# ClpS and a nanobody, one change at a time

Our target is the ATP-dependent Clp protease adaptor ClpS, from a Dehalococcoidia bacterium. Residues in both chains are numbered sequentially.

Target sequence: MIAPPPRATEPALPETDLDEEALLALIPPYRVILHNDEHNTMDHVVESLVRCVPSLTVEAAAAIMFEAHNEGKATVIECPKEAAEHYRGALESCGLTATIEPA

Starting nanobody sequence: DVQLVESGGGLVHPGGSLRLSCAASGRTSSTYTMGWFRQAPGKDREFVAAIRLKLGIPYYADSVQGRFTISRDNDKNSVYLQMNSLKPEDTAVYYCAASESEWEAEEESDFDYWGRGTQVTVSS

Folding the sequences together gives this model.
Amino acid sequence: MIAPPPRATEPALPETDLDEEALLALIPPYRVILHNDEHNTMDHVVESLVRCVPSLTVEAAAAIMFEAHNEGKATVIECPKEAAEHYRGALESCGLTATIEPA
Amino acid sequence: DVQLVESGGGLVHPGGSLRLSCAASGRTSSTYTMGWFRQAPGKDREFVAAIRLKLGIPYYADSVQGRFTISRDNDKNSVYLQMNSLKPEDTAVYYCAASESEWEAEEESDFDYWGRGTQVTVSS
């Protein structure tokens, strides 16, 4: 096994006054909203949420479902616009009522 | 037909805990929800907690939220109610109930099968 070669002096990485990741975190995301309906069972709503938005646990999906039931609507997830449009479409294809709005 | 048998009731001091059990037998395959109601002397029977059996989704009356936890064991066809931080106003006969409705079950009329009840007394 040959030892790794000695490393030449690396050029310094450019410095920036601005953290791009911090700036992206400041951009307002979109909000995916689930609206209450009386045409779907609790189990269907929770299963659909987890299937359509895989980052949700069953527990989080149940909390969203109960909030929509109790308050008329609930935020499912905040995300960039393109992802929000995708989640809304997926939720609607499961028979749920969903909208998006700027966060 | 579904038969429900409660156990675990008893006498406890305020601030104490009890764990109620309810075993279901019979034709349990069409049961979507099991839960607990309670009836204090001279009062109407009131909803306490329920759990959706397929996904284990629990829900609670406001008066017990945060103090009581409902859980299920599908292998034993059983549900449990862990009651913590008990208060004298929790004193009641606790009834297990089961519903064949696929929809939310919270009102007494939503439940099709009932146990005989187990007494819980919270007293100094």
């Amino acid at each position: 096994m040959i030892a790794p070669p000695p490393r030449a002096t690396e050029p310094a990485l450019p410095e920036t006054d601005l953290d791009e990741e911090a700036l992206l975190a400041l951009i307002p995301p979109y909000r995916v909203i689930l609206h209450n309906d009386e045409h779907n069972t609790m189990d269907h709503v929770v299963e659909s949420l987890v299937r359509c938005v895989p980052s949700l646990t069953v527990e989080a999906a149940a909390a969203i479902m109960f909030e929509a039931h109790n308050e008329g609507k609930a935020t499912v997830i905040e995300c960039p616009k393109e992802a929000a449009e995708h989640y809304r479409g997926a939720l609607e294809s499961c028979g749920l009522t969903a909208t998006i709005e700027p966060a | 037909d579904v038969q429900l048998v409660e156990s675990g009731g008893g006498l406890v001091h305020p601030g104490g805990s009890l764990r109620l059990s309810c075993a279901a037998s019979g034709r349990t395959s069409s049961t979507y929800t099991m839960g607990w109601f309670r009836q204090a002397p001279g009062k109407d029977r009131e909803f306490v907690a329920a759990i959706r059996l397929k996904l284990g989704i629990p829900y609670y009356a406001d008066s017990v939220q945060g103090r009581f936890t409902i859980s299920r064991d599908n292998d034993k066809n059983s549900v449990y109610l862990q009651m913590n931080s008990l208060k004298p106003e929790d004193t009641a006969v606790y009834y297990c109930a089961a519903s064949e409705s696929e929809w939310e079950a919270e009102e007494e009329s939503d439940f099709d099968y009932w146990g005989r009840g187990t007494q819980v007394t919270v007293s100094s």

Every structure here, and every verdict on binding, comes from computer prediction; nothing has been measured.

## I57A

We begin in the binder's second CDR loop, with isoleucine 57 cut down to alanine. Under I57A, the interface with the target is predicted to become neither stronger nor weaker, so the starting design remains the current lead.

In the starting design, I57 lies against three target residues, V46, A62 and F66. A57 keeps only V46. Around it, the binder's F47 picks up the target's F66 and P58 picks up E59, while E104 trades M42 for H69. Perhaps these new contacts make up for the lost greasy surface; the contacts alone can't prove it.

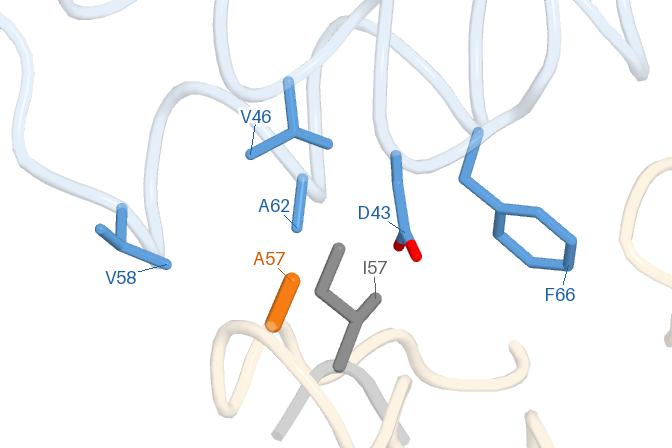
I57A in close-up, with the old side chain gray, the new one orange, and target residues D43, V46, V58, A62 and F66 blue. Here and below, any dashes link polar atoms that lie close in one sampled model; the description keeps to bonds found in a majority of the models.

## R52L

Next, still on the starting design, arginine 52 in the second CDR loop becomes leucine. Adding R52L to the binder should make binding much weaker, by prediction, and the current lead doesn't move.

R52 does two jobs in the lead: it rests on the target's M42 and forms a salt bridge with D43. For L52 the model offers no placement we can trust, so there are no new contacts to read. The likely problem is charge: leucine is greasy enough for a methionine, but it cannot pair with an aspartate.

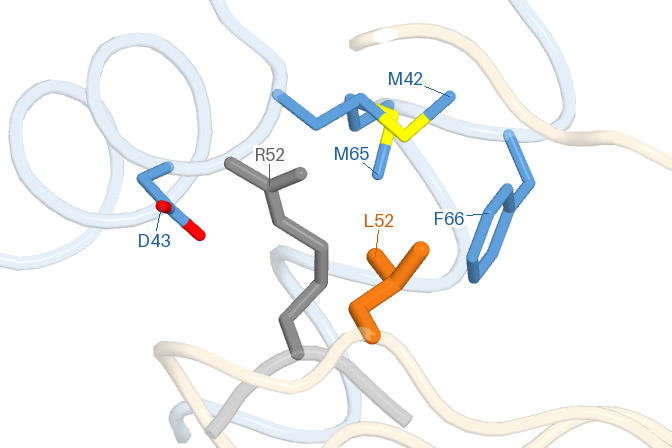
Close-up of R52L, with target residues M42, D43, M65 and F66.

## I57A/W103Y

Now two changes go into the starting design together. I57A returns, and tryptophan 103, in the third CDR loop, becomes tyrosine. For I57A/W103Y, predicted binding improves over the current lead, and this design takes its place.

A57 again keeps V46 and gives up A62 and F66. Y103 still covers the same target loop residues as W103 did: H39, N40 and T41. The whole pose shifts a little. F47 reaches F66, P58 reaches E59, E102 reaches T41, and E104 leaves M42.

I57A alone was roughly neutral, so the gain appears only once W103Y is present, though the two may work together. One possible reason is that tyrosine stays aromatic but adds a polar hydroxyl, which suits a polar stretch of target.

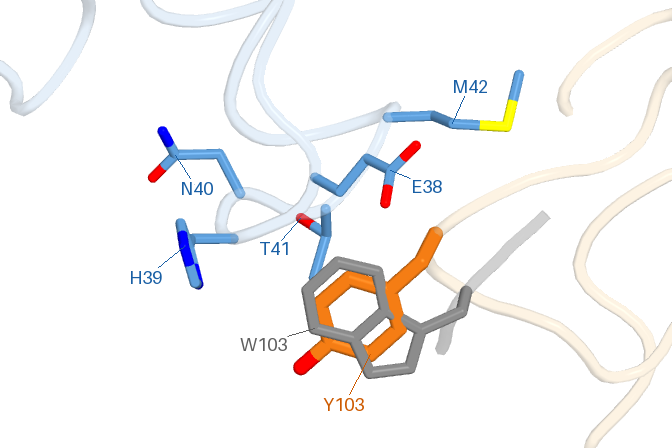
Close-up of W103Y, with target residues E38, H39, N40, T41 and M42.

## G56A

From the new lead, glycine 56 in the second CDR loop gains a single methyl group. If G56A is engineered into this binder, the target is predicted to find it a far looser partner, and the lead stays as it was.

G56 has only a marginal contact with the target's V58, so no important contact is being traded away here. With A56, the model no longer settles on a reliable arrangement. Glycine is the smallest residue and the most flexible, and the inference is that this spot in the loop needs one or both of those qualities.

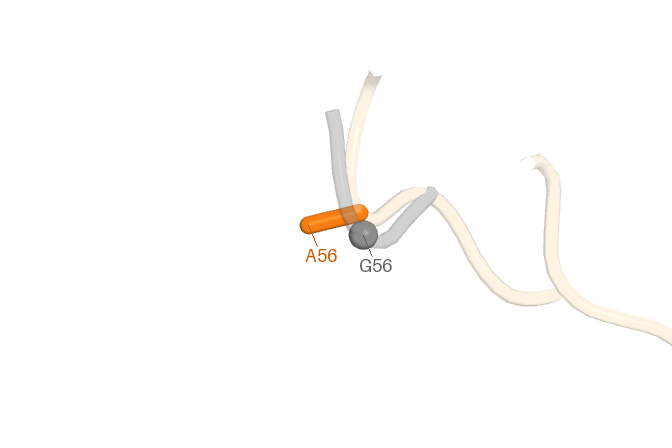
Close-up of G56A, laid onto the earlier design's pose.

## L55H/A57N

Two neighbors in the second CDR loop change at once on the current lead: leucine 55 to histidine, and alanine 57 to asparagine. Introducing L55H/A57N into the binder lowers its predicted affinity for the target by a wide margin, so it is not carried forward.

In the lead, L55 lies over the target's V46 and E47, and A57 also touches V46. Neither replacement gets a dependable position in the model. Both changes put polar groups where greasy ones met a valine, which may be the trouble. Since they came as a pair, we can't say which one does more harm.

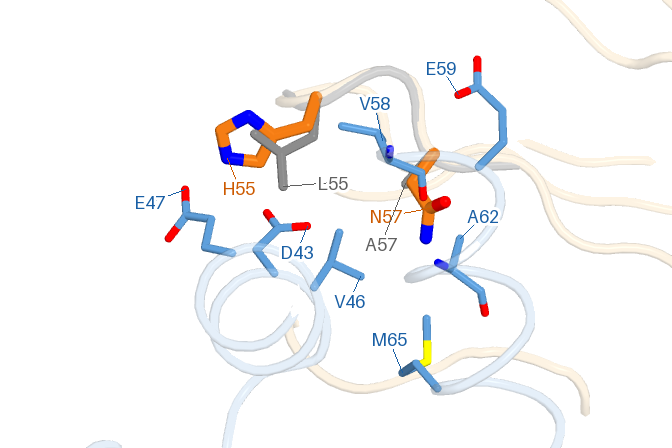
Close-up of L55H/A57N, laid onto the earlier design's pose, with target residues D43, V46, E47, V58, E59, A62 and M65.

## K54R

On the same lead, lysine 54 in the second CDR loop becomes arginine, one positive charge for another. Under K54R, the interface with the target is predicted to become stronger, and this design becomes the current lead.

K54 has a single salt bridge, to the target's E47. R54 holds on to that one and adds a second, to D43. Arginine spreads its charge over a broader group than lysine does, and that plausibly helps it serve two acidic residues at once.

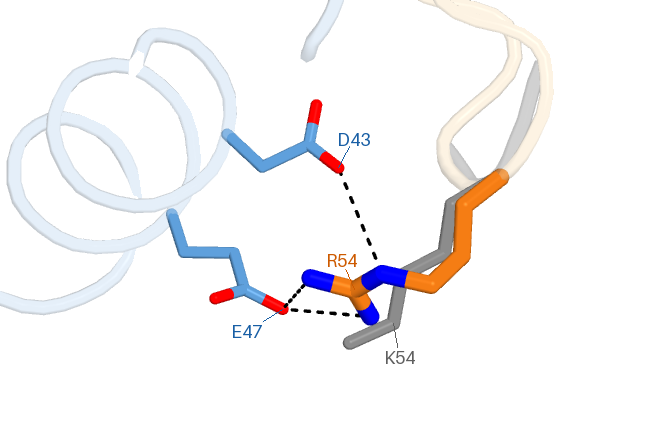
Close-up of K54R, with target residues D43 and E47.

## P58R

Proline 58, toward the end of the second CDR loop, now becomes arginine. Adding P58R to the binder should make binding much weaker, according to the prediction, and the lead is kept.

This one deserves a pause. P58 rests against the target's E59, and R58 forms a salt bridge with that same glutamate. On paper that looks like an upgrade. Yet the binder's F47 loses its contact with the target's F66. Perhaps losing that aromatic contact, or proline's rigidity, costs more than the new charge pair returns.

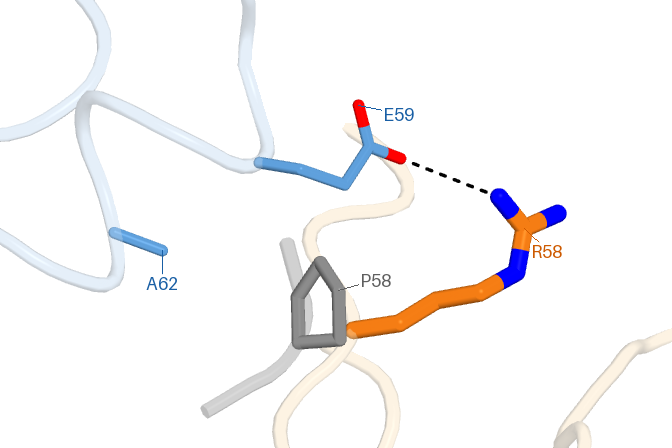
Close-up of P58R, with target residues E59 and A62.

## R54Y

Back to position 54, where the lead's arginine becomes tyrosine. For R54Y, predicted binding deteriorates sharply against the current lead, which stays in place.

R54 bridges both D43 and E47 on the target. Tyrosine is large and can form hydrogen bonds, but it carries no positive charge, so neither salt bridge can survive. The model finds no convincing position for Y54. The simplest inference is that two acidic target residues are left without their partner.

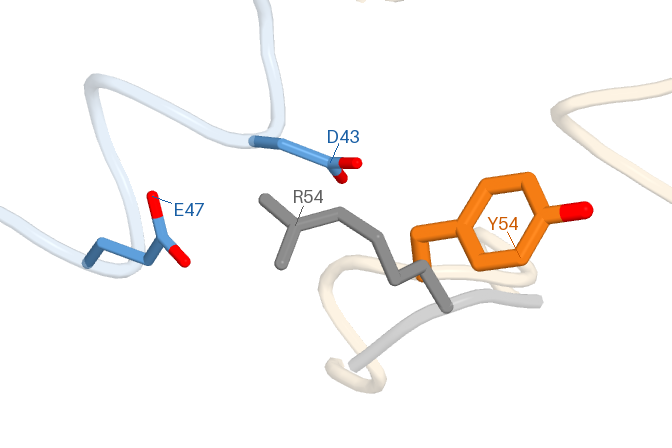
Close-up of R54Y, laid onto the earlier design's pose, with target residues D43 and E47.

## E104K

In the third CDR loop, glutamate 104 becomes lysine, a full reversal of charge. If E104K is engineered into this binder, the target is predicted to find it a tighter partner, and the design becomes the current lead.

E104 sits near the target's E38, negative beside negative. K104 makes only a slight contact, with M42, so its own new touch hardly looks like the source of the gain. Relief from that repulsion is the likelier reason. Elsewhere, Y59 picks up the target's M65, while A57 lets go of V46.

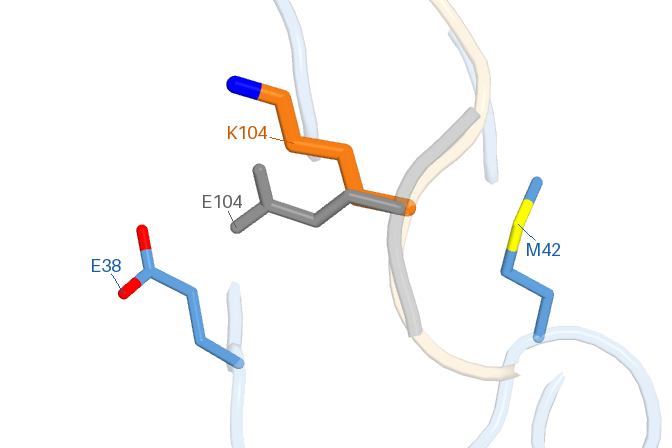
Close-up of E104K, with target residues E38 and M42.

## Y59I/Y103H

Two tyrosines change together on this lead: Y59, at the end of the second CDR loop, to isoleucine, and Y103, in the third, to histidine. Introducing Y59I/Y103H into the binder lowers its predicted affinity for the target severely, and the lead stands.

Y59 lies across M42, M65 and F66 on the target, while Y103 covers H39, N40 and T41. Neither new residue can be placed with confidence. Isoleucine is greasy but not aromatic, and histidine has a smaller ring than tyrosine, so both give up broad aromatic surface. The pair can't tell us which loss matters more.

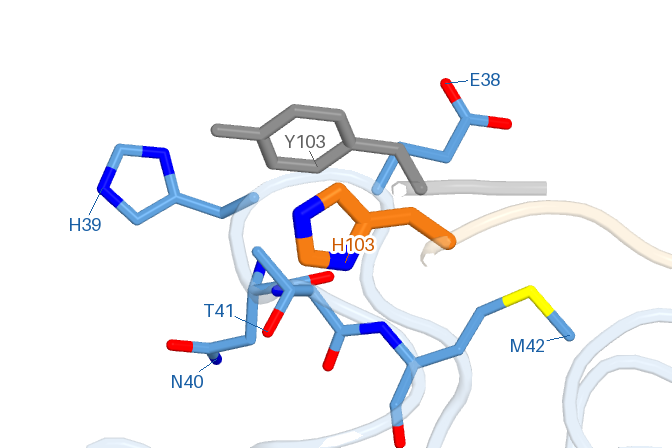
Close-up of Y103H, laid onto the earlier design's pose, with target residues E38, H39, N40, T41 and M42.

## G56W

Glycine 56 comes up again, this time replaced by tryptophan, the largest side chain there is. Under G56W, the interface with the target is predicted to become far weaker, and the current lead is unchanged.

As before, G56 itself only grazes V58. The model can't give W56 a trustworthy home. The idea from G56A still fits: this position seems to want no side chain at all, whether small or large.

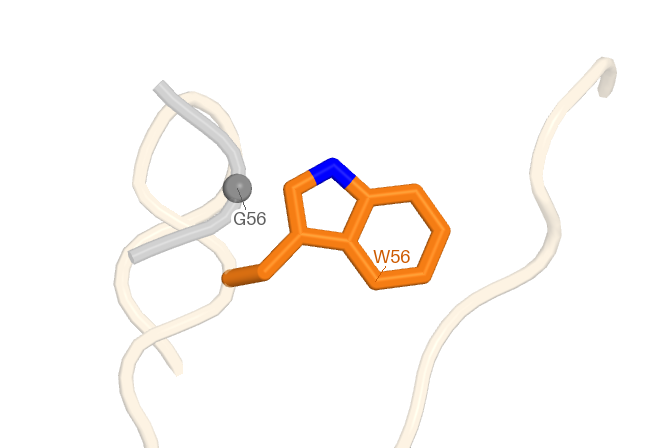
Close-up of G56W.

## P58Q

Proline 58 now becomes glutamine, which is polar but uncharged. Adding P58Q to the binder should make binding much weaker, the prediction says, so P58 stays in the lead.

P58 has its contact with the target's E59, and Q58 has no placement firm enough to compare with it. P58R kept a link to E59 and P58Q shows none we can rely on, yet both are predicted to fall far behind. What they share is the loss of proline, with its compact, rigid ring, and that is the reasonable suspect.

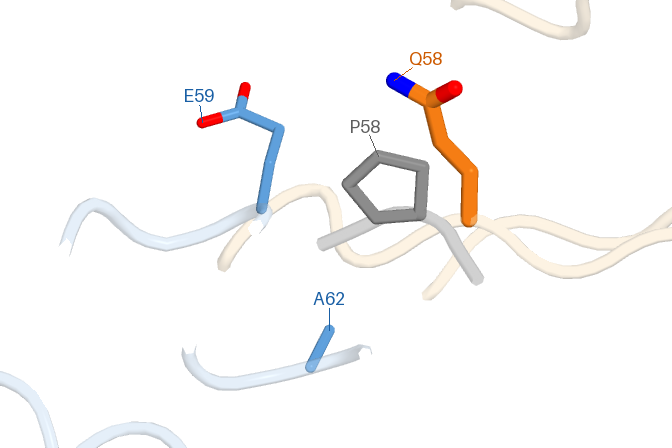
Close-up of P58Q, with target residues E59 and A62.

## R52V

Arginine 52 is next, replaced by valine. For R52V, predicted binding deteriorates heavily against the current lead, which is retained.

Here the new side chain can be followed. V52 still touches the target's M42, but the salt bridge to D43 is gone. The pose shifts: Y32 makes a hydrogen bond to D43, and A57 and K104 both move onto F66. Meanwhile F47 leaves F66, and L55 loses D43 and E47. The greasy contact survives and the charge pair doesn't, which suggests, as with R52L, that the charge is what counts.

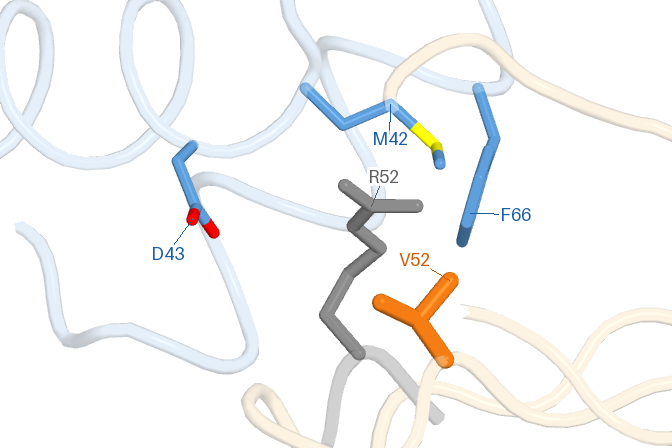
Close-up of R52V, with target residues M42, D43 and F66.

## G56H

A third replacement for glycine 56 is histidine. If G56H is engineered into this binder, the target is predicted to find it a far looser partner, and the lead holds its place.

H56 only brushes V58, just as G56 does. The visible losses are at other positions: Y59 drops M65, and A105 drops M42. A side chain here may disturb the loop enough to unsettle its neighbors, without earning any useful contact of its own.

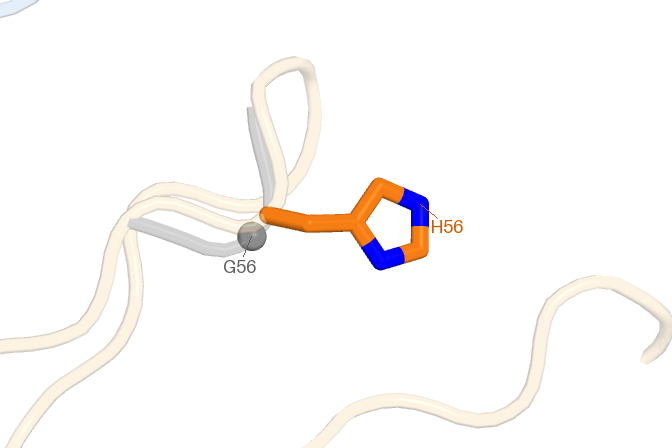
Close-up of G56H.

## R52Q/L55P

Two changes in the second CDR loop arrive together: arginine 52 to glutamine, and leucine 55 to proline. Introducing R52Q/L55P into the binder lowers its predicted affinity for the target drastically, and neither change is kept.

The lead has R52 on M42 and bridged to D43, with L55 resting on D43, V46 and E47. In the new design, the model is unsure where either residue goes. Glutamine is polar but lacks the charge to pair with D43, and proline is stiffer and smaller than leucine. Either could do damage, and this design doesn't separate them.

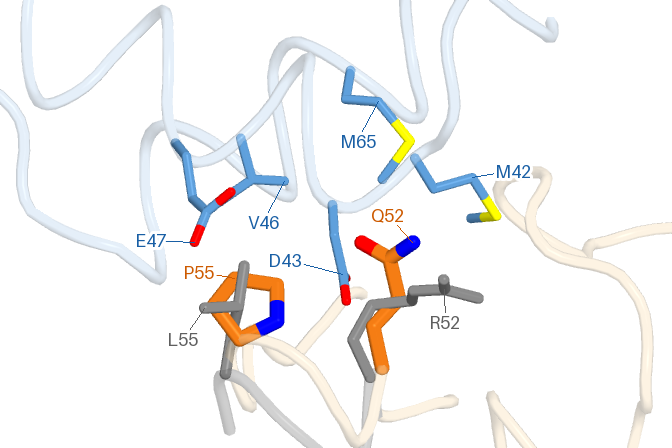
Close-up of R52Q/L55P, laid onto the earlier design's pose, with target residues M42, D43, V46, E47 and M65.

## R54L

Position 54 is tried once more, with arginine becoming leucine. Under R54L, the interface with the target is predicted to become weaker, though not as dramatically as in many of the other designs. The current lead remains.

R54's salt bridges to D43 and E47 both vanish, and L54 has only a faint contact with D43. A57 regains V46, which evidently isn't enough. As with R54Y, the lost positive charge is the natural explanation, though it doesn't tell us why tyrosine fares worse than leucine.

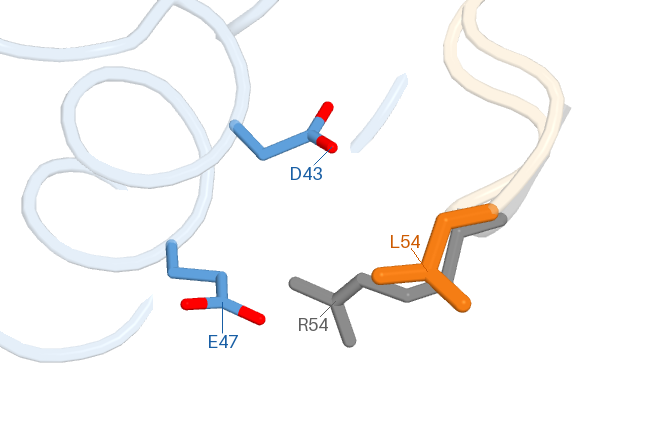
Close-up of R54L, with target residues D43 and E47.

## A105M

In the third CDR loop, alanine 105 becomes methionine. Adding A105M to the binder should make binding much weaker, by the model's reckoning, and the lead keeps its alanine.

A105 sits against the target's M42. Methionine is just as greasy but much longer, and the model can't position it reliably. Since the greasy character is preserved, size is the better suspect: there may be no space for a longer side chain.

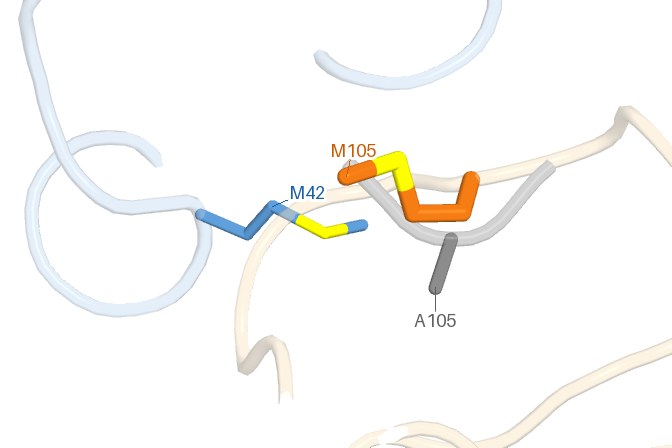
Close-up of A105M, with target residue M42.

## K104R

Last, lysine 104 becomes arginine, which keeps the positive charge. For K104R, predicted binding holds steady against the current lead, so the lead stays with lysine.

K104 has a slight contact with M42, and R104 has slight contacts with M42 and H69. That is little to choose between. The result fits the earlier inference that what matters here is avoiding a negative charge near E38.

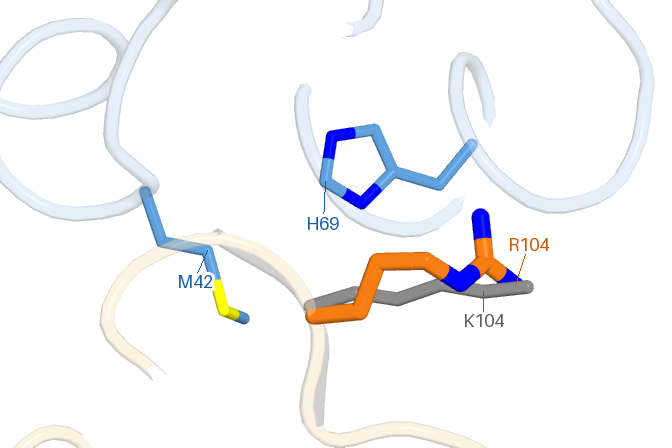
Close-up of K104R, with target residues M42 and H69.

## The overall best

The best design is the one that became the lead with E104K. It carries K54R, I57A, W103Y and E104K, and its predicted binding is far stronger than the starting design's.

Final nanobody sequence: DVQLVESGGGLVHPGGSLRLSCAASGRTSSTYTMGWFRQAPGKDREFVAAIRLRLGAPYYADSVQGRFTISRDNDKNSVYLQMNSLKPEDTAVYYCAASESEYKAEEESDFDYWGRGTQVTVSS

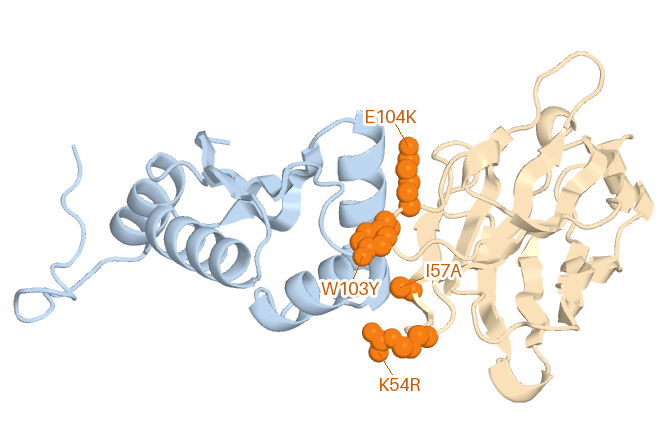
The whole final complex, target pale blue and binder pale orange, with the side chains that differ from the start as orange spheres.

## What this target wants from a binder

The predictions favor positive charge facing the target's acidic D43 and E47. At binder position 52, arginine is the one to keep: leucine and valine both fall far behind, and glutamine fails in a pair. At 54, arginine is favored over lysine, and uncharged side chains lose ground.

Around those charges, the target offers a greasy surface built from M42, V46, M65 and F66. L55 and Y59 cover much of it, and F47 adds a contact with F66. Leucine and tyrosine look worth keeping at 55 and 59, but with some doubt, since both were changed only in pairs. Position 57 tolerates alanine; asparagine was tried only alongside L55H.

Shape matters too. Position 56 favors glycine over every side chain tried, position 58 favors proline even over an arginine that gains a salt bridge, and position 105 favors a small alanine over methionine.

Over the target's H39, N40 and T41, tyrosine at 103 is a good choice, though its benefit was seen only together with I57A. At 104, avoid negative charge near E38; lysine and arginine serve about equally well.

The broadest lesson is that a new contact isn't automatically a gain. The predictions favor matching charge where the target is acidic, and leaving the tight, contact-poor spots alone.